# Substitutions in a nanobody against a Blautia sigma factor

The target was a sigma-70 family RNA polymerase sigma factor from Blautia.

Target sequence, possibly a single domain: MVILQAESAELHQNIAKLSEHEQFIIKSIYFEGMKQVELAKILGISKVRMSQKVSAILKKMRKMYEMG

Starting nanobody, numbered sequentially rather than by an antibody scheme: QVQLVESGGGLVQAGGSLRLSCGASGTSGKPYYMGWYRQASGKQRELVASILSNGGTNYADSVKGRFTISRDNAKNTVYLQMNSLKPEDTAVYYCKAYLSDPYSISNYWGQGTQVTVSS

Predicted complex (target, then binder):
């Protein structure tokens, strides 16, 4: 994703604006390389719900980038 | 700096019980996520149990009904009560914690504690 190619202070500032839950999800997948299916098991949710959560977080981050 | 220290491992006969503890120090806030993983010799590290700051828990199928994860947020400590232990539970058990930090990788691992279950 274009947003996540910018590994900078700006990226971490935008991550900091996410909820604790959202930060855990994004950092686990994109910084630690955890597969979404594995993270879904940790959170006790379905693969589909995990995918929906990731998509919503990325949309929120894109909006932060466009506003900043 | 953040440190995770596991304790409570040891040698126990099959059918016995152990209680593992993991304390997180060097943090000003409570961890969002704490969990236990294990790694048997020659195998990949696997999730055993996890607990979120809101109390939500998850367990590996192999330990459901036998293991219980809990946390004491005032002490930043997570516990794993292991009952009805089997030889296949033999492994090094690792504590993991996630601490929110906007400027760094926020996952931390303990050094591990050995659990050995003899028949």
């Amino acid at each position: 994703m274009v947003i996540l190619q910018a590994e900078s202070a700006e990226l971490h500032q935008n991550i900091a604006k996410l909820s604790e839950h959202e930060q855990f999800i994004i950092k686990s997948i994109y910084f630690e390389g955890m597969k979404q299916v594995e993270l879904a098991k940790i959170l006790g949710i379905s693969k589909v719900r995990m995918s929906q959560k990731v998509s919503a977080i990325l949309k929120k981050m894109r909006k932060m980038y466009e506003m900043g | 700096q953040v440190q995770l220290v596991e304790s409570g491992g040891g040698l126990v006969q099959a059918g016995g019980s152990l209680r593992l503890s993991c304390g997180a120090s060097g943090t000003s806030g409570k961890p969002y996520y704490m969990g236990w993983y294990r790694q048997a010799s020659g195998k990949q590290r696997e999730l055993v149990a996890s607990i979120l700051s809101n109390g939500g828990t998850n367990y590996a199928d192999s330990v459901k009904g036998r293991f219980t994860i809990s946390r004491d947020n005032a002490k930043n400590t997570v516990y794993l009560q292991m009952n009805s232990l089997k030889p296949e539970d033999t492994a090094v058990y690792y504590c993991k914690a996630y601490l929110s930090d906007p400027y760094s990788i926020s996952n931390y691992w303990g050094q591990g504690t050995q659990v050995t279950v003899s028949s």

All structures and binding effects here were computed, and would need confirming by experiment.

## Phenylalanine in place of Tyr103

Phenylalanine replaced Tyr103 in the binder's CDR3 loop. The starting design had no reliable placement on the target, so the tyrosine's contacts were unknown. With this substitution, the predicted verdict for binding was impairment. The mutant could not be placed either, leaving the cost of removing the hydroxyl unexplained.

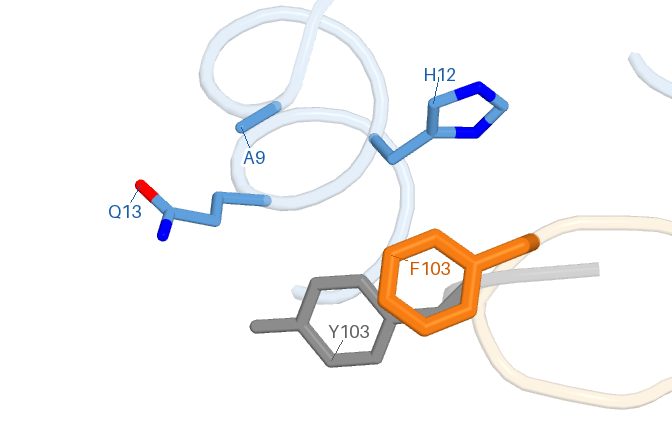
Phenylalanine in place of Tyr103, with the old side chain gray, the new one orange, and target Ala9, His12 and Gln13 blue. Each close-up shows one of several predicted models, with close polar atoms joined by dashes; the discussion ignores those that don't recur across predictions.

## Glutamate in place of Tyr32, asparagine in place of Tyr33

Two CDR1 tyrosines of the starting design, their contacts also unknown, became glutamate and asparagine. Against that design, the mutant was predicted to be worse. It exchanged two aromatic rings for polar groups, but gave no dependable structure to show which change mattered.

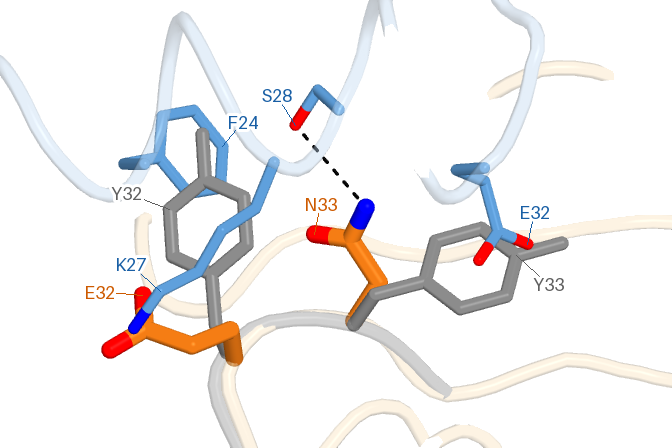
Glutamate and asparagine in place of Tyr32 and Tyr33, with target Phe24, Lys27, Ser28 and Glu32 and the old binder laid onto the new pose.

## Arginine in place of Ser53

In CDR2, arginine replaced Ser53, which had no assignable partner. In the model, this appeared to leave the nanobody far better at binding. A credible complex emerged, with Arg53 forming a salt bridge to target Glu20. The long, positive side chain probably supplied an anchor that a short, neutral serine could not. This mutant became the best design so far.

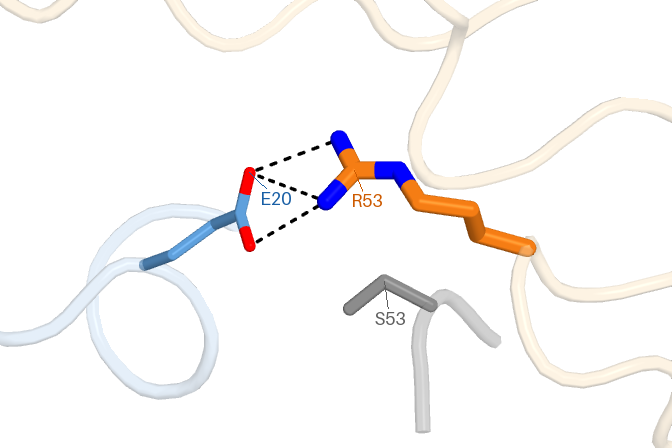
Arginine in place of Ser53, with target Glu20.

## Isoleucine in place of Tyr98

Isoleucine replaced CDR3's Tyr98, which lay against target Phe24 and Lys27 and hydrogen-bonded to the backbone of Gln23 and Phe24. The model expected binding to fall sharply, and the binder no longer had a convincing position. Isoleucine is hydrophobic, but lacks both a flat ring and a polar tip, so it probably could not reproduce tyrosine's fit against this helix.

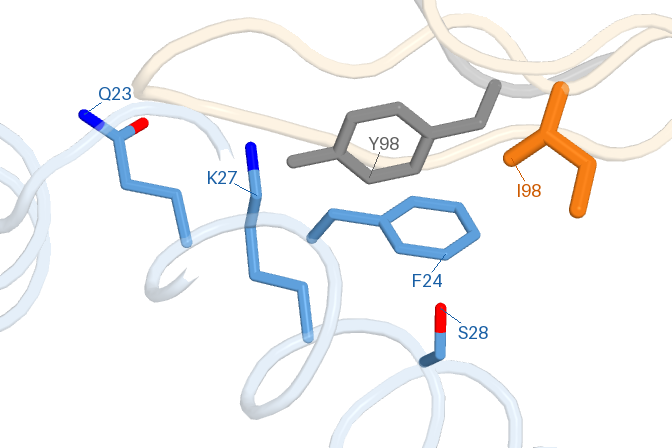
Isoleucine in place of Tyr98, with target Gln23, Phe24, Lys27 and Ser28.

## Glycine in place of Tyr33, tryptophan in place of Tyr98

Glycine replaced Tyr33, which rested on target Phe24 and Ile42, and tryptophan replaced Tyr98, the partner of target Gln23, Phe24 and Lys27. The mutant's predicted affinity sank below that of the best design so far.

Trp98 met target Phe24, Met34 and Ile42 without the backbone hydrogen bonds, and Gly33 made no lasting contact. Binder Tyr32 gained packing on target His21, but Lys96 lost target Glu32, and Tyr103 lost target Gln13 and Ala16. Either substitution could have been responsible.

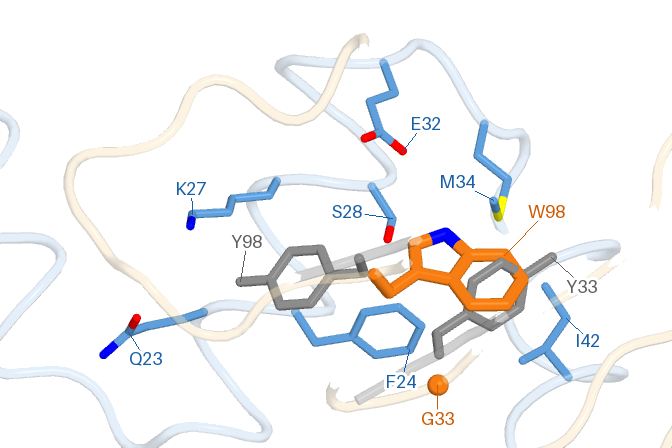
Tryptophan in place of Tyr98 and glycine in place of Tyr33, with target residues including Phe24, Lys27, Met34 and Ile42.

## Phenylalanine in place of Tyr32

Phenylalanine replaced Tyr32, which leaned on target Glu20 and Phe24 and hydrogen-bonded to His21. As modelled, the mutant greatly underperformed the best design so far and lost its defined placement. Only a hydroxyl had been removed, which suggested that the bond to target His21 helped hold the binder in position.

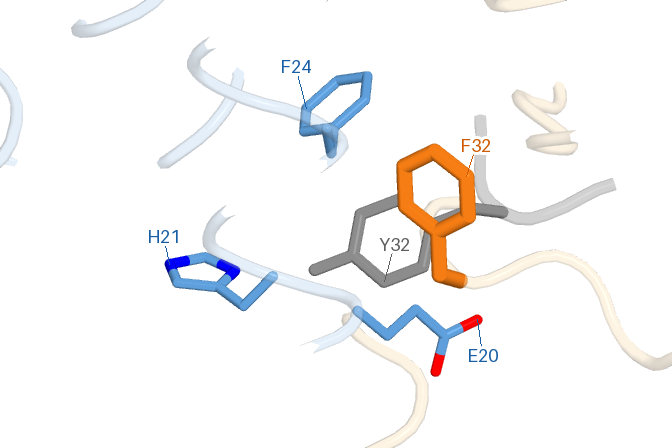
Phenylalanine in place of Tyr32, with target Glu20, His21 and Phe24.

## Glutamate in place of both Arg53 and Ser100

Glutamates replaced two partners of target Glu20: Arg53, which formed the salt bridge, and CDR3's Ser100, which touched it and hydrogen-bonded to it. The computed verdict was severe impairment, with no trustworthy complex. Two negative charges beside an acidic target residue probably turned attraction into repulsion, though their separate effects were unknown.

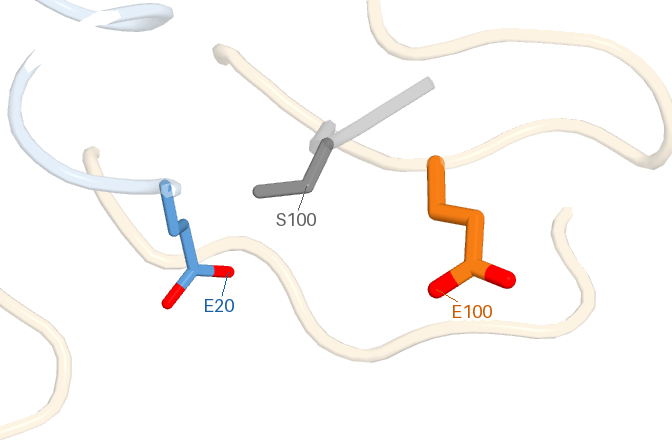
Glutamate in place of Ser100, laid onto the earlier design's pose, with target Glu20.

## Glycine in place of Leu52, proline in place of Ser100

Glycine replaced CDR2's Leu52, which grazed target Ile42 and Leu43, and proline replaced Ser100, hydrogen-bonded to target Glu20. Relative to the best design so far, the prediction was far worse, and the binder's position became uncertain. Glycine loosens a backbone and proline restricts it, so either might have disturbed a loop as well as removing contacts.

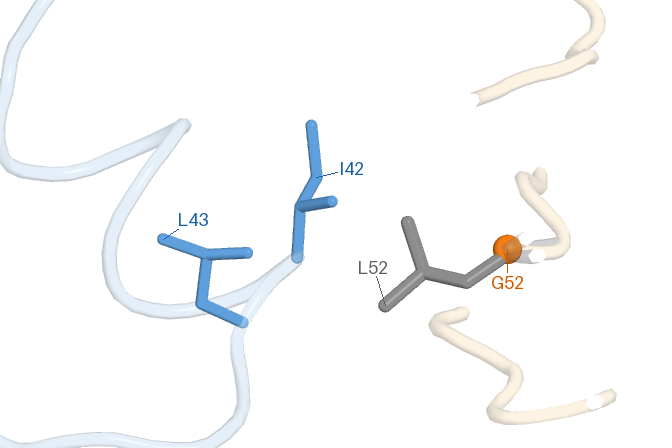
Glycine in place of Leu52, laid onto the earlier design's pose, with target Ile42 and Leu43.

## Valine in place of Ile105

Valine replaced Ile105, a CDR3 residue with no consistent target contact. In the model, this appeared to make the nanobody a better binder. Val105 only brushed target Lys27, too little to explain the gain, although the shorter side chain may have let the loop settle more easily. It was carried forward with Arg53.

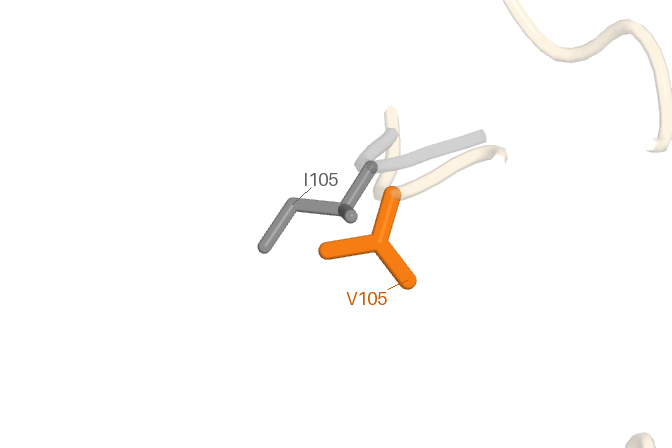
Valine in place of Ile105, with no target residue near enough to draw.

## Leucine in place of Ser100, glycine in place of Asp101

Leucine replaced Ser100, still hydrogen-bonded to target Glu20, and glycine replaced Asp101, whose backbone bonded to target Lys27. For this pair, the model expected binding to rise.

The binder shifted, with Leu100 lying across target Glu20, Gln23, Phe24 and Lys27, and Gly101 keeping the backbone bond. Val105 now pressed against target Phe24 and Lys27, and its backbone hydrogen-bonded to target Glu32. In exchange, binder Tyr33, Tyr37 and Leu47 lost contacts with target Phe24, Glu38 and Ile42, respectively.

Even charged side chains have nonpolar stems, so leucine plausibly suited this stretch of helix, while glycine may have helped the loop adjust. Neither could be credited alone, and both joined the best design so far.

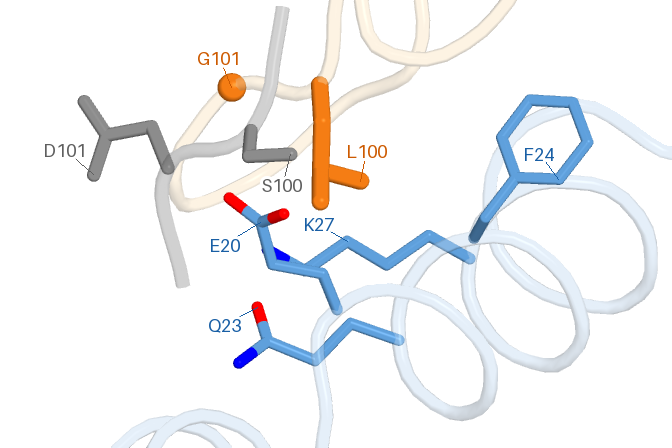
Leucine and glycine in place of Ser100 and Asp101, with target Glu20, Gln23, Phe24 and Lys27.

## Valine in place of Tyr33, phenylalanine in place of Tyr103

Valine replaced Tyr33, now resting on target Ile42, and phenylalanine replaced Tyr103, which lay against target His12. Predicted affinity dropped below that of the best design so far.

Phe103 kept its partner, and Val33 touched target Phe24 and Ile42. Binder Leu47 reached target Lys41, while Ser50 and Asn58 hydrogen-bonded to the target backbone at Ile42 and Lys41. However, Tyr32 stopped packing on target His21, a loss that may have outweighed the added contacts.

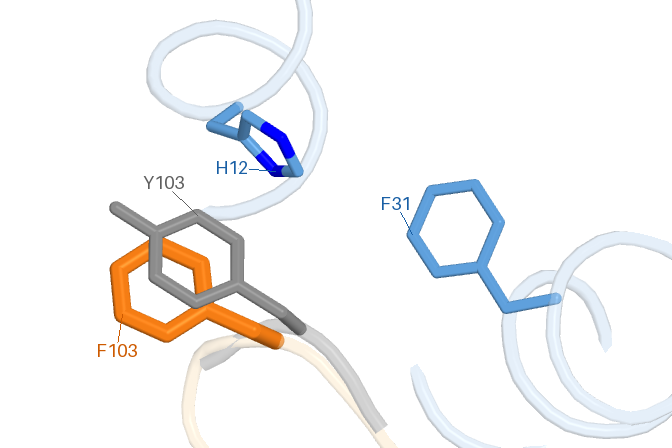
Phenylalanine in place of Tyr103, with target His12 and Phe31.

## Threonine in place of Tyr33

Threonine alone replaced Tyr33, the neighbor of target Ile42. In the prediction, this mutant trailed the best design so far by a wide margin. Thr33 only skimmed target Phe24 and Ile42, and the surrounding gains and loss matched those of the preceding mutant. Threonine resembles valine in shape but carries a hydroxyl, so it was probably both too small and too polar for this hydrophobic patch.

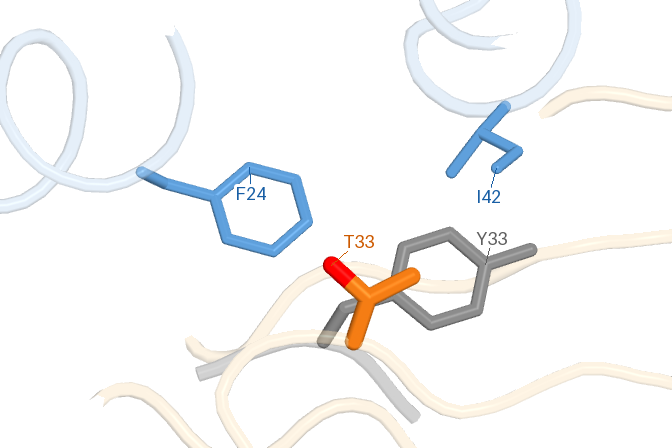
Threonine in place of Tyr33, with target Phe24 and Ile42.

## Aspartate in place of Tyr98

Aspartate replaced Tyr98, which by now sat against target Phe24, Met34 and Ile42. The modelled verdict was a large impairment, and no reliable arrangement remained. A short, charged side chain would probably leave this nonpolar surface unfilled and be costly to remove from water.

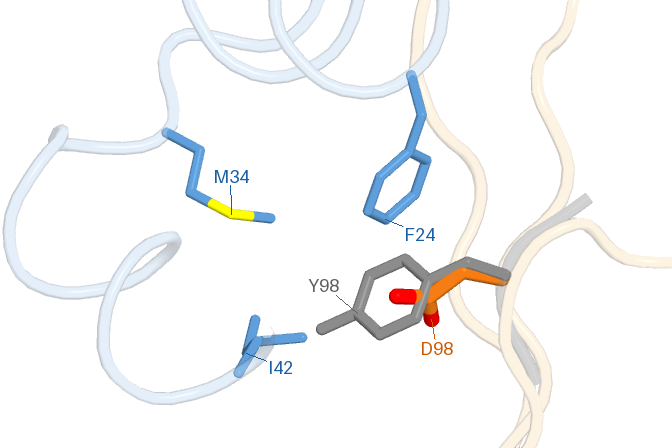
Aspartate in place of Tyr98, laid onto the earlier design's pose, with target Phe24, Met34 and Ile42.

## Valine in place of Tyr33, aspartate in place of Asn58

Valine replaced Tyr33, beside target Ile42, and aspartate replaced CDR2's Asn58, which lightly touched target Lys41 through Gly44. Compared with the best design so far, computed binding was worse.

Val33 met target Phe24 and Ile42, and Asp58 met target Gly44. Binder Leu47 and Ser50 again gained their contacts with target Lys41 and Ile42, while Tyr32 again lost its packing on target His21. The recurring pattern cast suspicion on valine, although it was never tested alone.

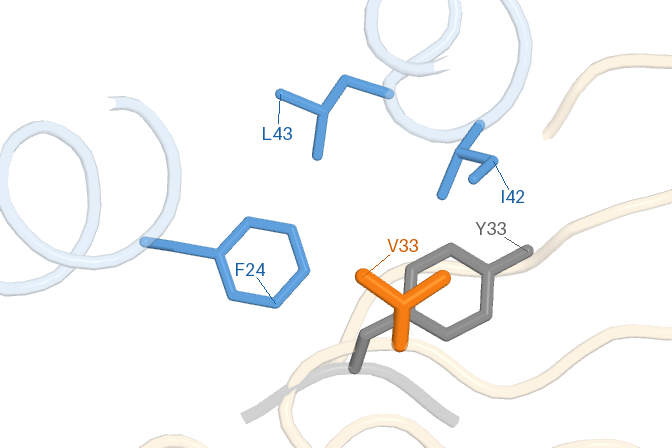
Valine in place of Tyr33, with target Phe24, Ile42 and Leu43.

## Phenylalanine in place of Tyr32, with the altered CDR3

Phenylalanine again replaced Tyr32, which now lay against target Glu20, His21 and Phe24 and still hydrogen-bonded to His21. The model expected binding to fall steeply.

Phe32 kept the ring's packing but lacked the hydrogen bond. Elsewhere, Leu52 lost target Leu43, and Leu100 lost target Glu20 and Gln23. This strengthened the inference that the hydroxyl helped align the wider interface.

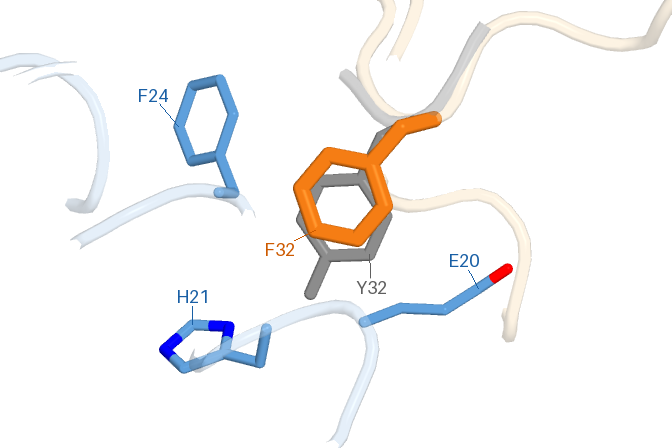
Phenylalanine in place of Tyr32, with target Glu20, His21 and Phe24.

## Glycine in place of Tyr32

Glycine replaced the same tyrosine, the partner of target Glu20, His21 and Phe24. In the model, this appeared to leave the nanobody far worse at binding, with no settled position. Losing the ring and hydroxyl together probably removed an anchor, and may also have loosened CDR1.

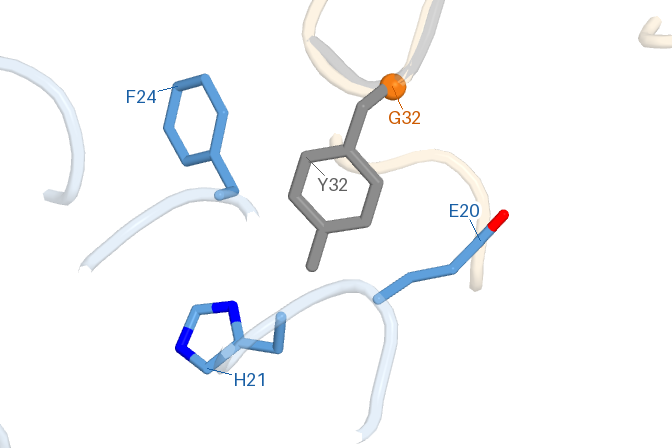
Glycine in place of Tyr32, laid onto the earlier design's pose, with target Glu20, His21 and Phe24.

## Aspartate in place of Asn54, phenylalanine in place of Tyr103

Aspartate replaced CDR2's Asn54, which just reached target His21, and phenylalanine replaced Tyr103, against target His12. Predicted affinity stayed about level with the best design so far. Asp54 had no persistent contact, and Phe103 preserved the ring's packing, suggesting that neither the amide nor the hydroxyl contributed much here. The pair was not adopted.

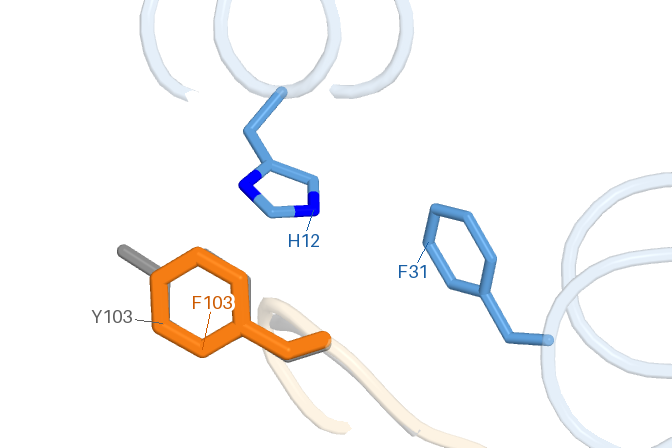
Phenylalanine in place of Tyr103, with target His12 and Phe31.

## Glycine in place of Ser50, serine in place of Asn58

In CDR2, glycine replaced Ser50, which grazed target Ile42, and serine replaced Asn58, at the edge of target Lys41 through Gly44. As modelled, the mutant underperformed the best design so far.

Gly50 made no stable contact, Ser58 hydrogen-bonded to the backbone of target Ile42, and Leu47 reached target Lys41. Tyr32 once more lost its packing on target His21, so drawing closer to target Lys41 may have come at CDR1's expense.

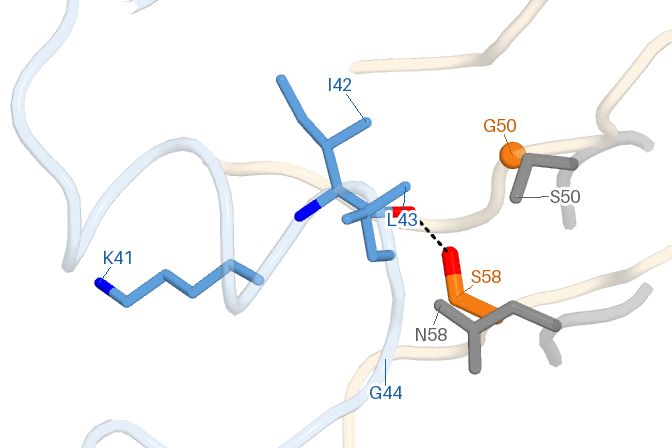
Serine in place of Asn58 and glycine in place of Ser50, with target Lys41, Ile42, Leu43 and Gly44.

## The resulting design

The best design overall carried arginine in place of Ser53, leucine in place of Ser100, glycine in place of Asp101 and valine in place of Ile105. It was predicted to bind far better than the start, with moderate confidence in its interface.

Final sequence: QVQLVESGGGLVQAGGSLRLSCGASGTSGKPYYMGWYRQASGKQRELVASILRNGGTNYADSVKGRFTISRDNAKNTVYLQMNSLKPEDTAVYYCKAYLLGPYSVSNYWGQGTQVTVSS

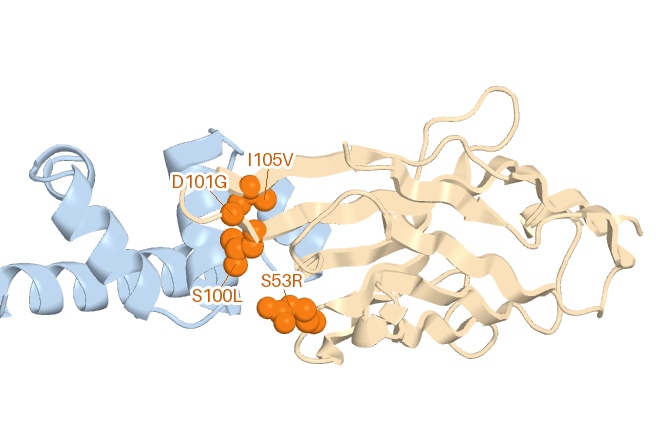
The whole final complex, with the target pale blue, the binder pale orange, and side chains that differ from the start as orange spheres.

## What this target wants from a binder

The predictions favored hydrophobic packing around target Phe24 and Ile42, held in register by polar contacts. Those came from a positive side chain at binder position 53, facing target Glu20, and tyrosine at 32, bonding to target His21. For packing, tyrosine fared best at both 98, against target Phe24, Met34 and Ile42, and 33, against Ile42.

In CDR3, the predictions preferred leucine at 100 together with glycine at 101, and valine at 105. The backbones of binder Gly101 and Pro102 bonded to target Lys27, while Leu52 rested on target Leu43 and an aromatic ring at 103 covered target His12.

The models argued against placing acidic residues at binder positions 53 and 100 together, removing Tyr32's hydroxyl, shrinking Tyr33 or Tyr98, and combining glycine at 52 with proline at 100. Extra contacts near target Lys41 brought no predicted benefit in mutants that also lost Tyr32's packing on target His21.